The target is a DUF86 domain-containing protein from the Patescibacteria group.

Target sequence: MNRDDAYLAYMRDAIRKIEQFTAGTDVNSFARDEKTQSAVMLQLMLIGEMAKKLFETTKASFKLPWKEIAGFRDRVIHDYYDMDLDIIWDTVREDIPALKEVLGQANA

Its site is mostly helical, with hydrophobic residues (L64, P65, I69, F72, I87, A98, L99) among acidic ones (E68, D84, D90, E94, D95) and a few basic ones (K63, K67, R75). The binder is a helical minibinder of 85 residues.

Starting sequence: MSGLARELFREITEAIRRVVGGEITGDEFIEELRRLLRRASSMSRRELRGLWLEVMREAKRRNPNLPLEVVLIVSWIFRYFLLSQ

Here is the predicted structure of the unmutated complex.
């Protein structure tokens, strides 16, 4: 129980960091900023890693496609040299805000 | 847009309508999306991304209050298959 609370907190922290790292940027500046790209990719991998570690009972509290969230971590690692930055940017812009809200709701 | 992409657009849009309307559960919706997107294995990343964007545009148009969980399910499953190409 306390373990999964920590993993959820780590996921929320990774989300907050992604938002911080990409504040005030656009896809073009992101594409030129390898340091930010690496930092964002690390946080996305951590989100997937924490998702892998959650107990099934915790996962049942959220109606999320946990398999795909966890599998995304593996794809980010394997695509490192062929990284499609548009896909990473779409994740940051579209999915991260929504994930933040869903995970924040469950903590209430 | 290819014939497969148009067919998937209709089927995915219908699945979204059904889960929003309560006709299928979230778990049933996840399994349906997985099944549908396995058929997209021959689509390029560009085509599949285009399909995803069109699906989301239409879903938000039809459902102004589209549940965030539905948005996340669609986005993450599409992303999974996008990166598998």
């Amino acid at each position: 129980m306390n373990r999964d609370d920590a993993y959820l907190a780590y996921m929320r922290d990774a989300i907050r960091k992604i938002e911080q790292f990409t504040a005030g940027t656009d896809v073009n500046s992101f594409a030129r900023d390898e340091k930010t790209q690496s930092a964002v990719m690390l946080q996305l991998m951590l989100i997937g890693e924490m998702a892998k570690k959650l107990f099934e009972t915790t996962k049942a509290s959220f109606k999320l496609p946990w398999k795909e969230i966890a599998g995304f971590r593996d794809r980010v690692i394997h695509d490192y040299y062929d990284m499609d930055l548009d896909i990473i940017w779409d994740t940051v812009r579209e999915d991260i805000p929504a994930l933040k809200e869903v995970l924040g709701q469950a903590n209430a | 847009m290819s014939g497969l992409a148009r067919e998937l657009f209709r089927e995915i849009t219908e699945a979204i309508r059904r889960v929003v309307g309560g006709e299928i559960t979230g778990d049933e919706f996840i399994e349906e999306l997985r099944r549908l997107l396995r058929r997209a294995s021959s689509m390029s990343r560009r085509e599949l991304r285009g399909l995803w964007l069109e699906v989301m545009r239409e879903a938000k148009r039809r459902n102004p209050n589209l549940p965030l969980e539905v948005v996340l399910i669609v986005s993450w499953i599409f992303r999974y298959f996008l990166l598998s190409q």

Helix 4 of the binder lies against the site, while helices 2 and 3 add salt bridges. All structures and outcomes here are computed, not measured, with each effect judged by comparing modelled interfaces. Every variant is built on and compared with the baseline, the best design up to that point.

## S75F/R79Y

Placing two aromatic residues on helix 4, S75F/R79Y, gives a poorer predicted binder. In the baseline, binder S75 hydrogen-bonds to target D95, while binder R79 forms a salt bridge with that aspartate and a hydrogen bond to target T91. The variant cannot be placed reliably, so crowding by the rings is only a possible explanation.

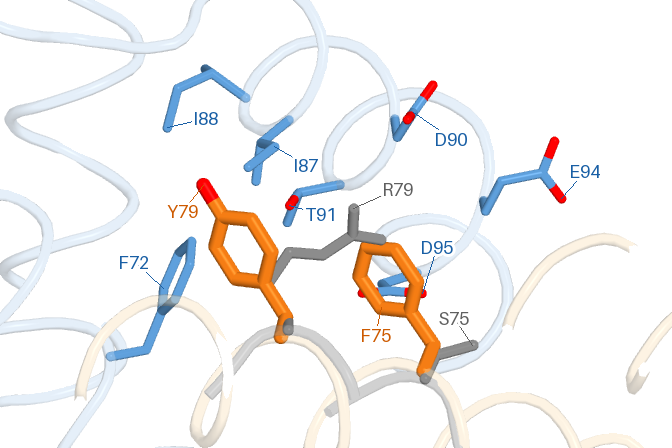
S75F/R79Y overlaid on the baseline pose near target F72, T91 and D95, with old side chains gray, new ones orange and target residues blue. These views use one predicted model apiece and draw its polar contacts as dashes; some don't hold up in repeat predictions, and the text doesn't count them.

## G26Y/R79H

G26Y/R79H is a far better predicted binder and becomes the baseline. On helix 2, Y26 reaches target K63, where glycine made no lasting contact. Binder H79 replaces the salt bridge to target D95 with a hydrogen bond and still rests against target I87 and D90. Nearby, binder W76 gains target L99 and a hydrogen bond to the target E68 backbone, and binder Y80 bonds to target R75, although binder S75 loses its hydrogen bond. The shorter histidine may let helix 4 settle better, but neither substitution can be credited alone.

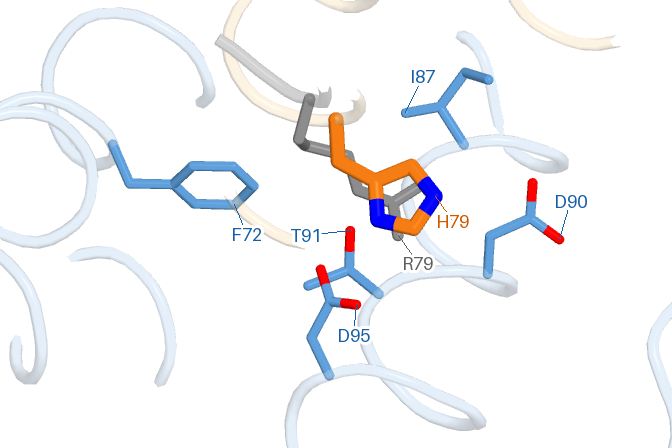
R79H among target F72, I87, D90, T91 and D95.

## S75N/H79T

With S75N/H79T, the design is a much poorer predicted binder. Binder N75 hydrogen-bonds to target E94 and D95, but T79 touches only target F72, giving up the histidine's contacts. Binder W52 also leaves target D90 and E94. The new polar bonds apparently do not repay these losses.

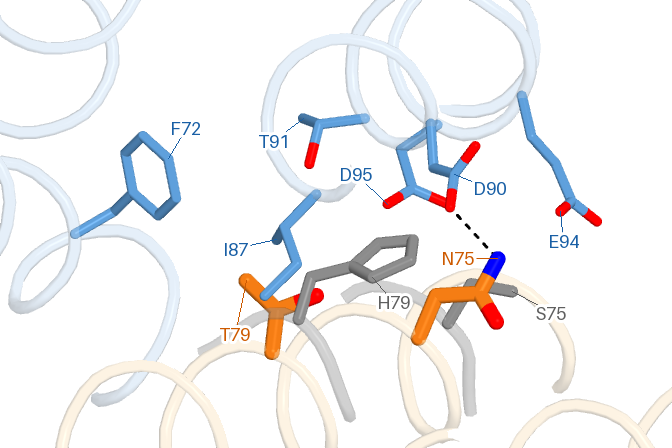
S75N/H79T with target F72, I87, D90, E94 and D95.

## I30R/K60Q

I30R/K60Q, on helices 2 and 3, yields a far poorer predicted binder. Baseline I30 lies against target P65, and baseline K60 pairs with target E94. One substitution puts charge at a nonpolar contact and the other removes it from a salt bridge. Either could matter, and there is no dependable model of the new complex.

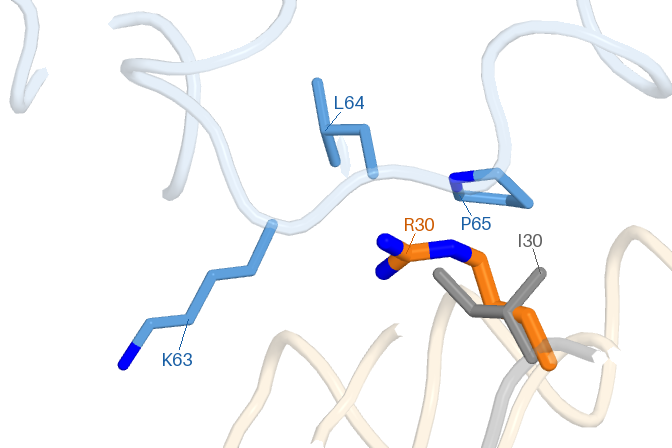
I30R beside target K63, L64 and P65.

## W76F

The single substitution W76F makes a much poorer predicted binder. Phenylalanine still meets target E68, I69, F72 and D95, but it misses target L99 and cannot donate the hydrogen bond to the E68 backbone. Aromatic character alone seems insufficient at this central helix 4 position, where the indole offers both reach and an NH group.

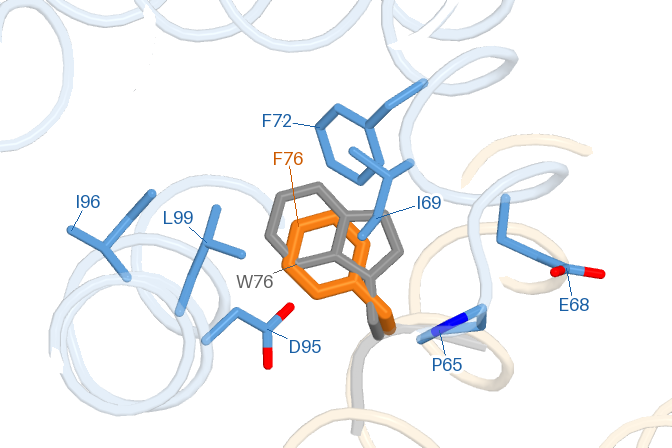
W76F among target E68, I69, F72, D95 and L99.

## R34H

R34H, on helix 2, is a far poorer predicted binder. Arginine lies along target K67 and forms a salt bridge with target E68. Histidine keeps only E68, through packing and a hydrogen bond, and the bridge from binder K60 to target E94 also disappears. A long, charged side chain probably suits this spot better than a short, mostly neutral one.

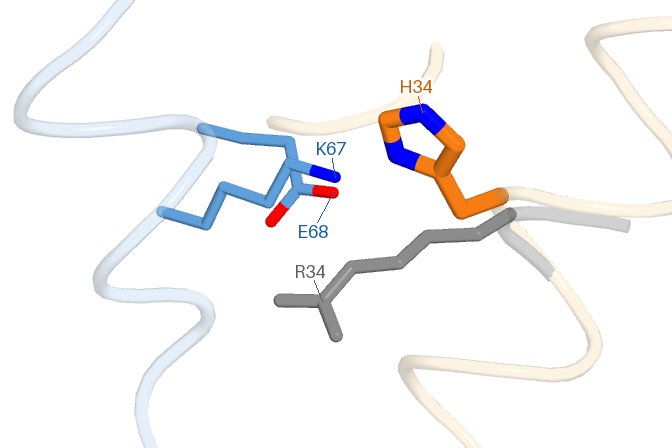
R34H beside target K67 and E68.

## Y26E/W76I

A much poorer predicted binder results from Y26E/W76I. Binder E26 touches target K63 as tyrosine did, without forming a salt bridge. Binder I76 picks up target P65 but loses target F72, L99 and the backbone hydrogen bond. Given W76F, losing the indole is the likelier cause, though the pair is not separated.

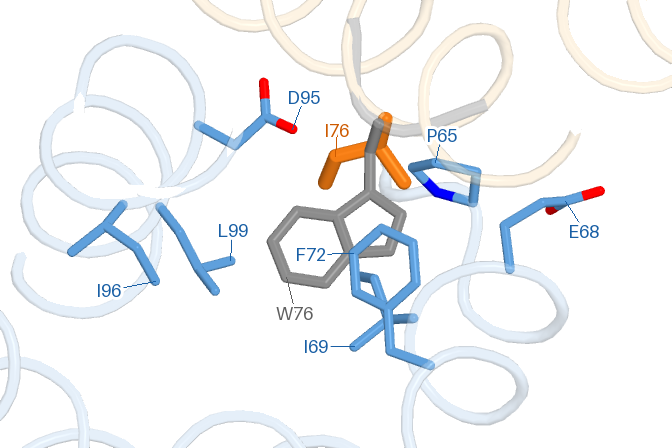
W76I with target P65, E68, I69, F72 and L99.

## R49Y/L72V

Combining R49Y/L72V produces a far poorer predicted binder. On helix 3, Y49 trades the salt bridge to target D90 for a hydrogen bond and packing against target I87 and D90. On helix 4, V72 keeps target L64 and A98 but no longer reaches D95, L99 or V102. Charge and packing change together, so this variant cannot show which matters.

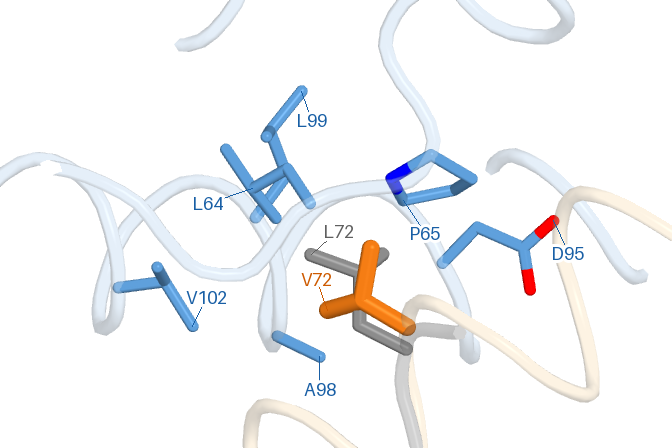
L72V facing target L64, D95, A98, L99 and V102.

## R45A

Truncating a helix 3 arginine, R45A, leaves a much poorer predicted binder. The salt bridge and packing with target D84 vanish, and alanine finds no consistent partner. Binder V71 gains a contact with target E94, which seems a poor exchange for the charge pair.

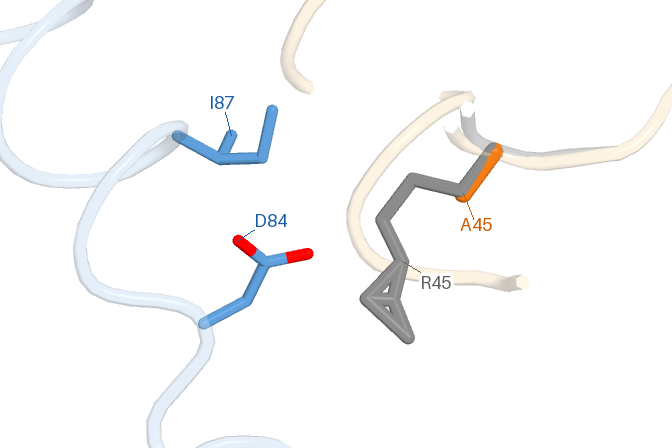
R45A near target D84 and I87.

## L72A

L72A is a better predicted binder and is carried forward. Of the leucine's partners, alanine retains only target A98, but its neighbours adjust. Binder V71 now meets target A98, binder S75 meets target D95, and the hydrogen bond from binder W76 moves from the backbone of target E68 to that of D95. A small residue may allow helix 4 to sit more favorably. This also casts suspicion on R49Y in the R49Y/L72V pair, although branched valine need not behave like alanine.

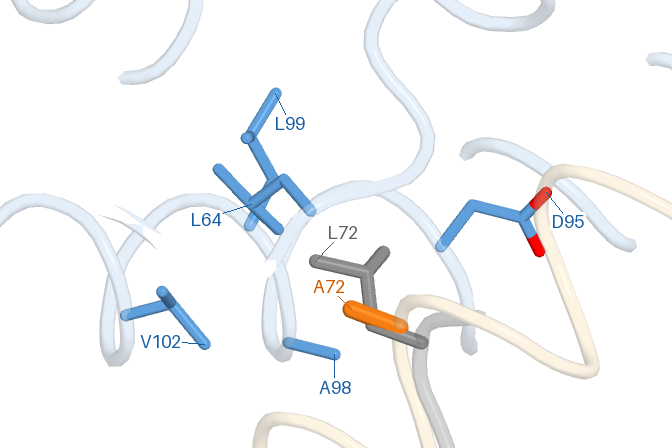
L72A facing target L64, D95, A98, L99 and V102.

## R45M/L83W

R45M/L83W comes out as a far poorer predicted binder. Binder W83 keeps the leucine's contacts with target F72, R75 and I87 and adds target V76 and M83. Binder M45 still touches target D84 but lacks the salt bridges that arginine makes to target D79 and D84 in this baseline. Together with R45A, this points to the missing charge, without clearing the tryptophan.

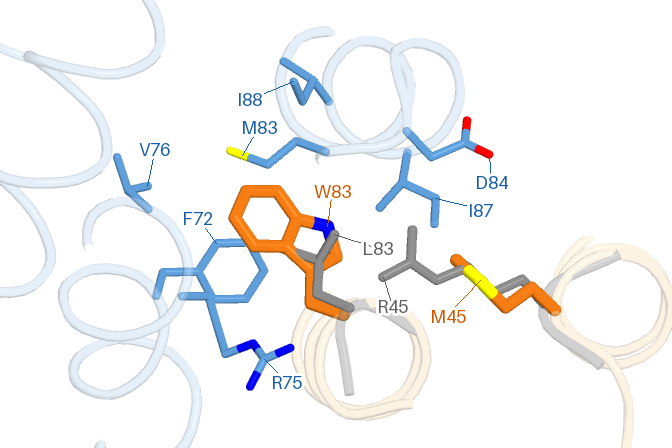
R45M/L83W with target F72, R75, V76, M83, D84 and I87.

## W76H

On its own, W76H gives a much poorer predicted binder. The baseline tryptophan nestles among target I69, F72, I96 and L99 and bonds to the target D95 backbone. No trustworthy placement emerges for the variant. Histidine can donate a hydrogen bond, but is presumably too small and polar for this hydrophobic patch.

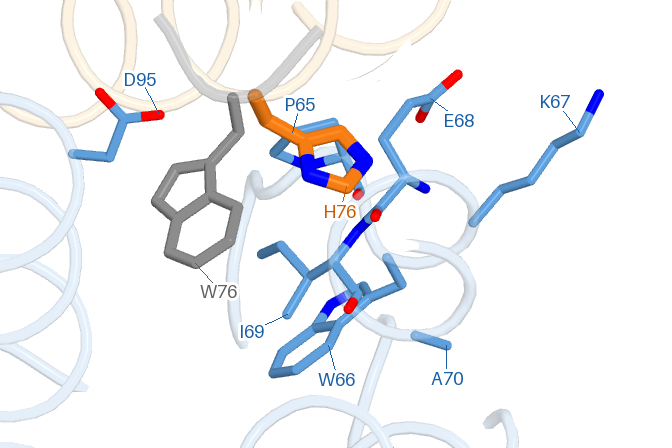
W76H overlaid on the baseline pose, with target P65, E68, I69 and D95.

## S75Y/I77R

The helix 4 pair S75Y/I77R is a far poorer predicted binder. Baseline S75 sits against target D95, and baseline I77 against target P65 and E68. The variant's position on the target is uncertain. Tyrosine may be too bulky, or arginine may spoil the nonpolar contact with proline despite the nearby glutamate.

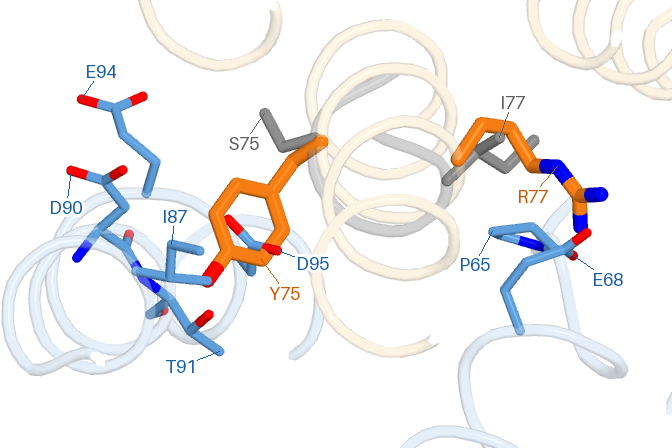
S75Y/I77R overlaid on the baseline pose, with target P65, E68, E94 and D95.

## D27E/Y80D

D27E/Y80D makes the design a much poorer predicted binder. Binder D27 only grazes target K63, and E27 has no stable contact. Binder Y80 lies across target E68, G71 and R75, whereas D80 forms a salt bridge with R75 but brings negative charge close to E68. Repulsion and the loss of the ring plausibly outweigh the new pair.

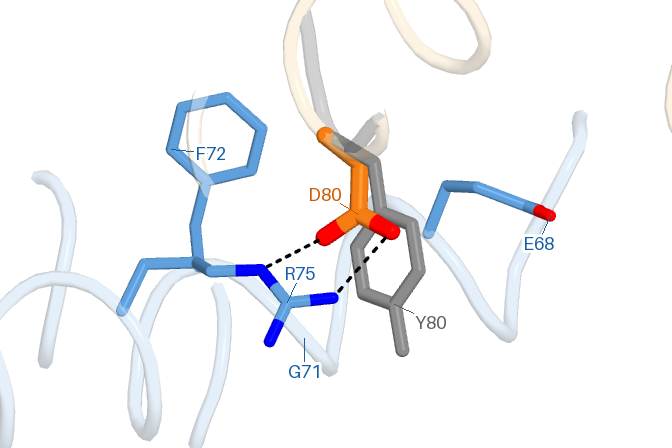
Y80D among target E68, G71, F72 and R75.

## K60S/S75K

Moving a lysine from helix 3 to helix 4, K60S/S75K, gives a far poorer predicted binder. Binder K75 takes over the salt bridge to target E94, while S60 falls out of contact. Packing is lost from binder W52, V71 and H79 to target D90, A98 and I87, respectively. The bridge survives, but a long side chain at binder position 75 may disturb the surrounding fit.

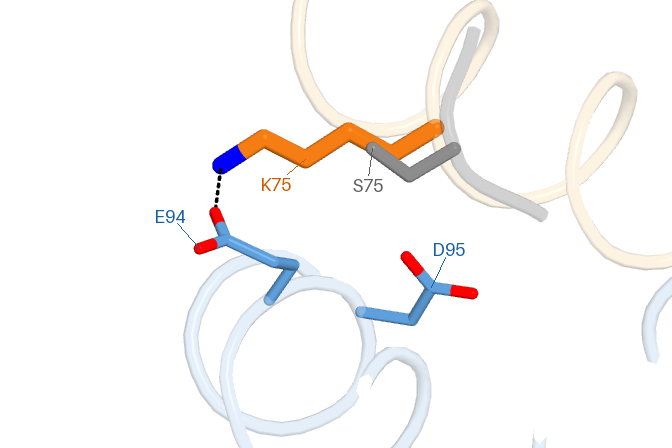
S75K beside target E94 and D95.

## Y26E/Y80E

Y26E/Y80E is a much poorer predicted binder. It removes the ring against target K63 and the ring across target E68, G71 and R75. The modelled complex is too uncertain to read new contacts from, but extra negative charge probably suits this acidic site badly, as the variant containing Y80D also suggests.

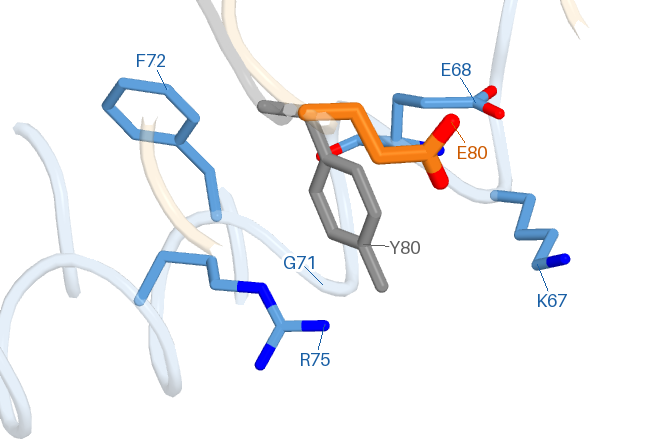
Y80E overlaid on the baseline pose, with target E68, G71, F72 and R75.

## S75G/L82I

With S75G/L82I, the design is a better predicted binder, and both substitutions join the baseline. Binder G75 only brushes target D95, where serine packed, and I82 keeps the leucine's contact with target I87. Binder Y80 gains target F72, while binder H79 loses a hydrogen bond to target D90 and its packing on D95. These contacts do not clearly explain the gain.

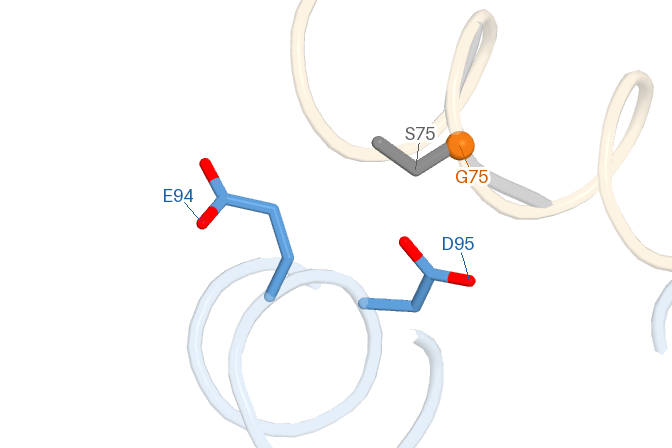
S75G beside target E94 and D95.

## W52Y/Y80H

W52Y/Y80H is about as good a predicted binder as the baseline, which stays in place. Binder Y52 merely skims target E94 and D95, where tryptophan rested on D90 and E94. Binder H80 keeps target E68, G71 and F72 but loses R75, and binder H79 regains packing on target D95. Smaller rings appear tolerable at these positions, at least together.

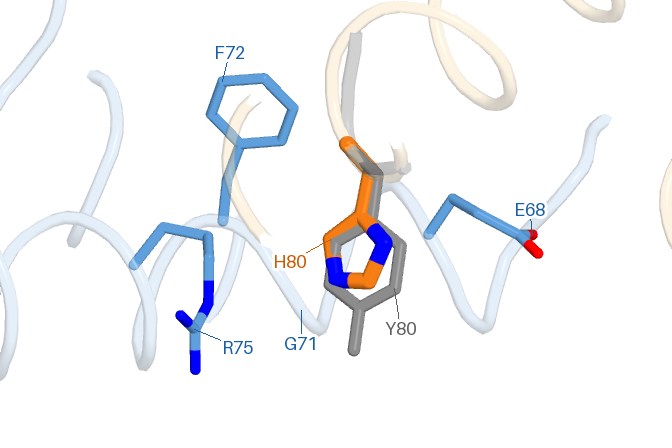
Y80H among target E68, G71, F72 and R75.

## The overall best design

The best design carries G26Y/L72A/S75G/R79H/L82I and is a far better predicted binder than the start, with a confidently modelled interface.

Final sequence: MSGLARELFREITEAIRRVVGGEITYDEFIEELRRLLRRASSMSRRELRGLWLEVMREAKRRNPNLPLEVVAIVGWIFHYFILSQ

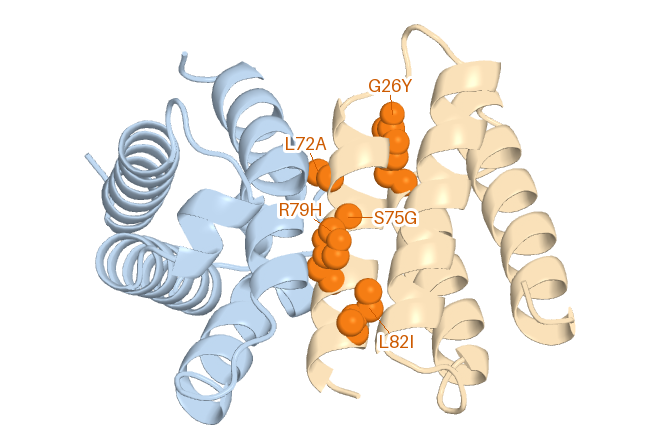
The whole final complex, with the target pale blue, the binder pale orange and side chains that differ from the start as orange spheres.

The predictions favor a binder whose helix 4 is anchored by tryptophan at position 76, covering target I69, F72, I96 and L99 while bonding to the target backbone. Every smaller replacement tried fares much worse. Around this anchor, they favor alanine at binder position 72 and, on the evidence of paired substitutions, a very small residue at 75, histidine at 79 and an uncharged ring at 80. Binder I77, I82 and L83 supply nonpolar packing, and Y26 reaches target K63.

Outside helix 4, the predictions favor long, positive side chains opposite the target's acids. The evidence is clearest for binder R34 at target E68 and binder R45 at target D84, and less direct for binder R49 at target D90 and binder K60 at target E94. They argue against neutralizing these charges, adding bulk at binder position 75 or placing an acid at 80, even when the substitution creates a new contact.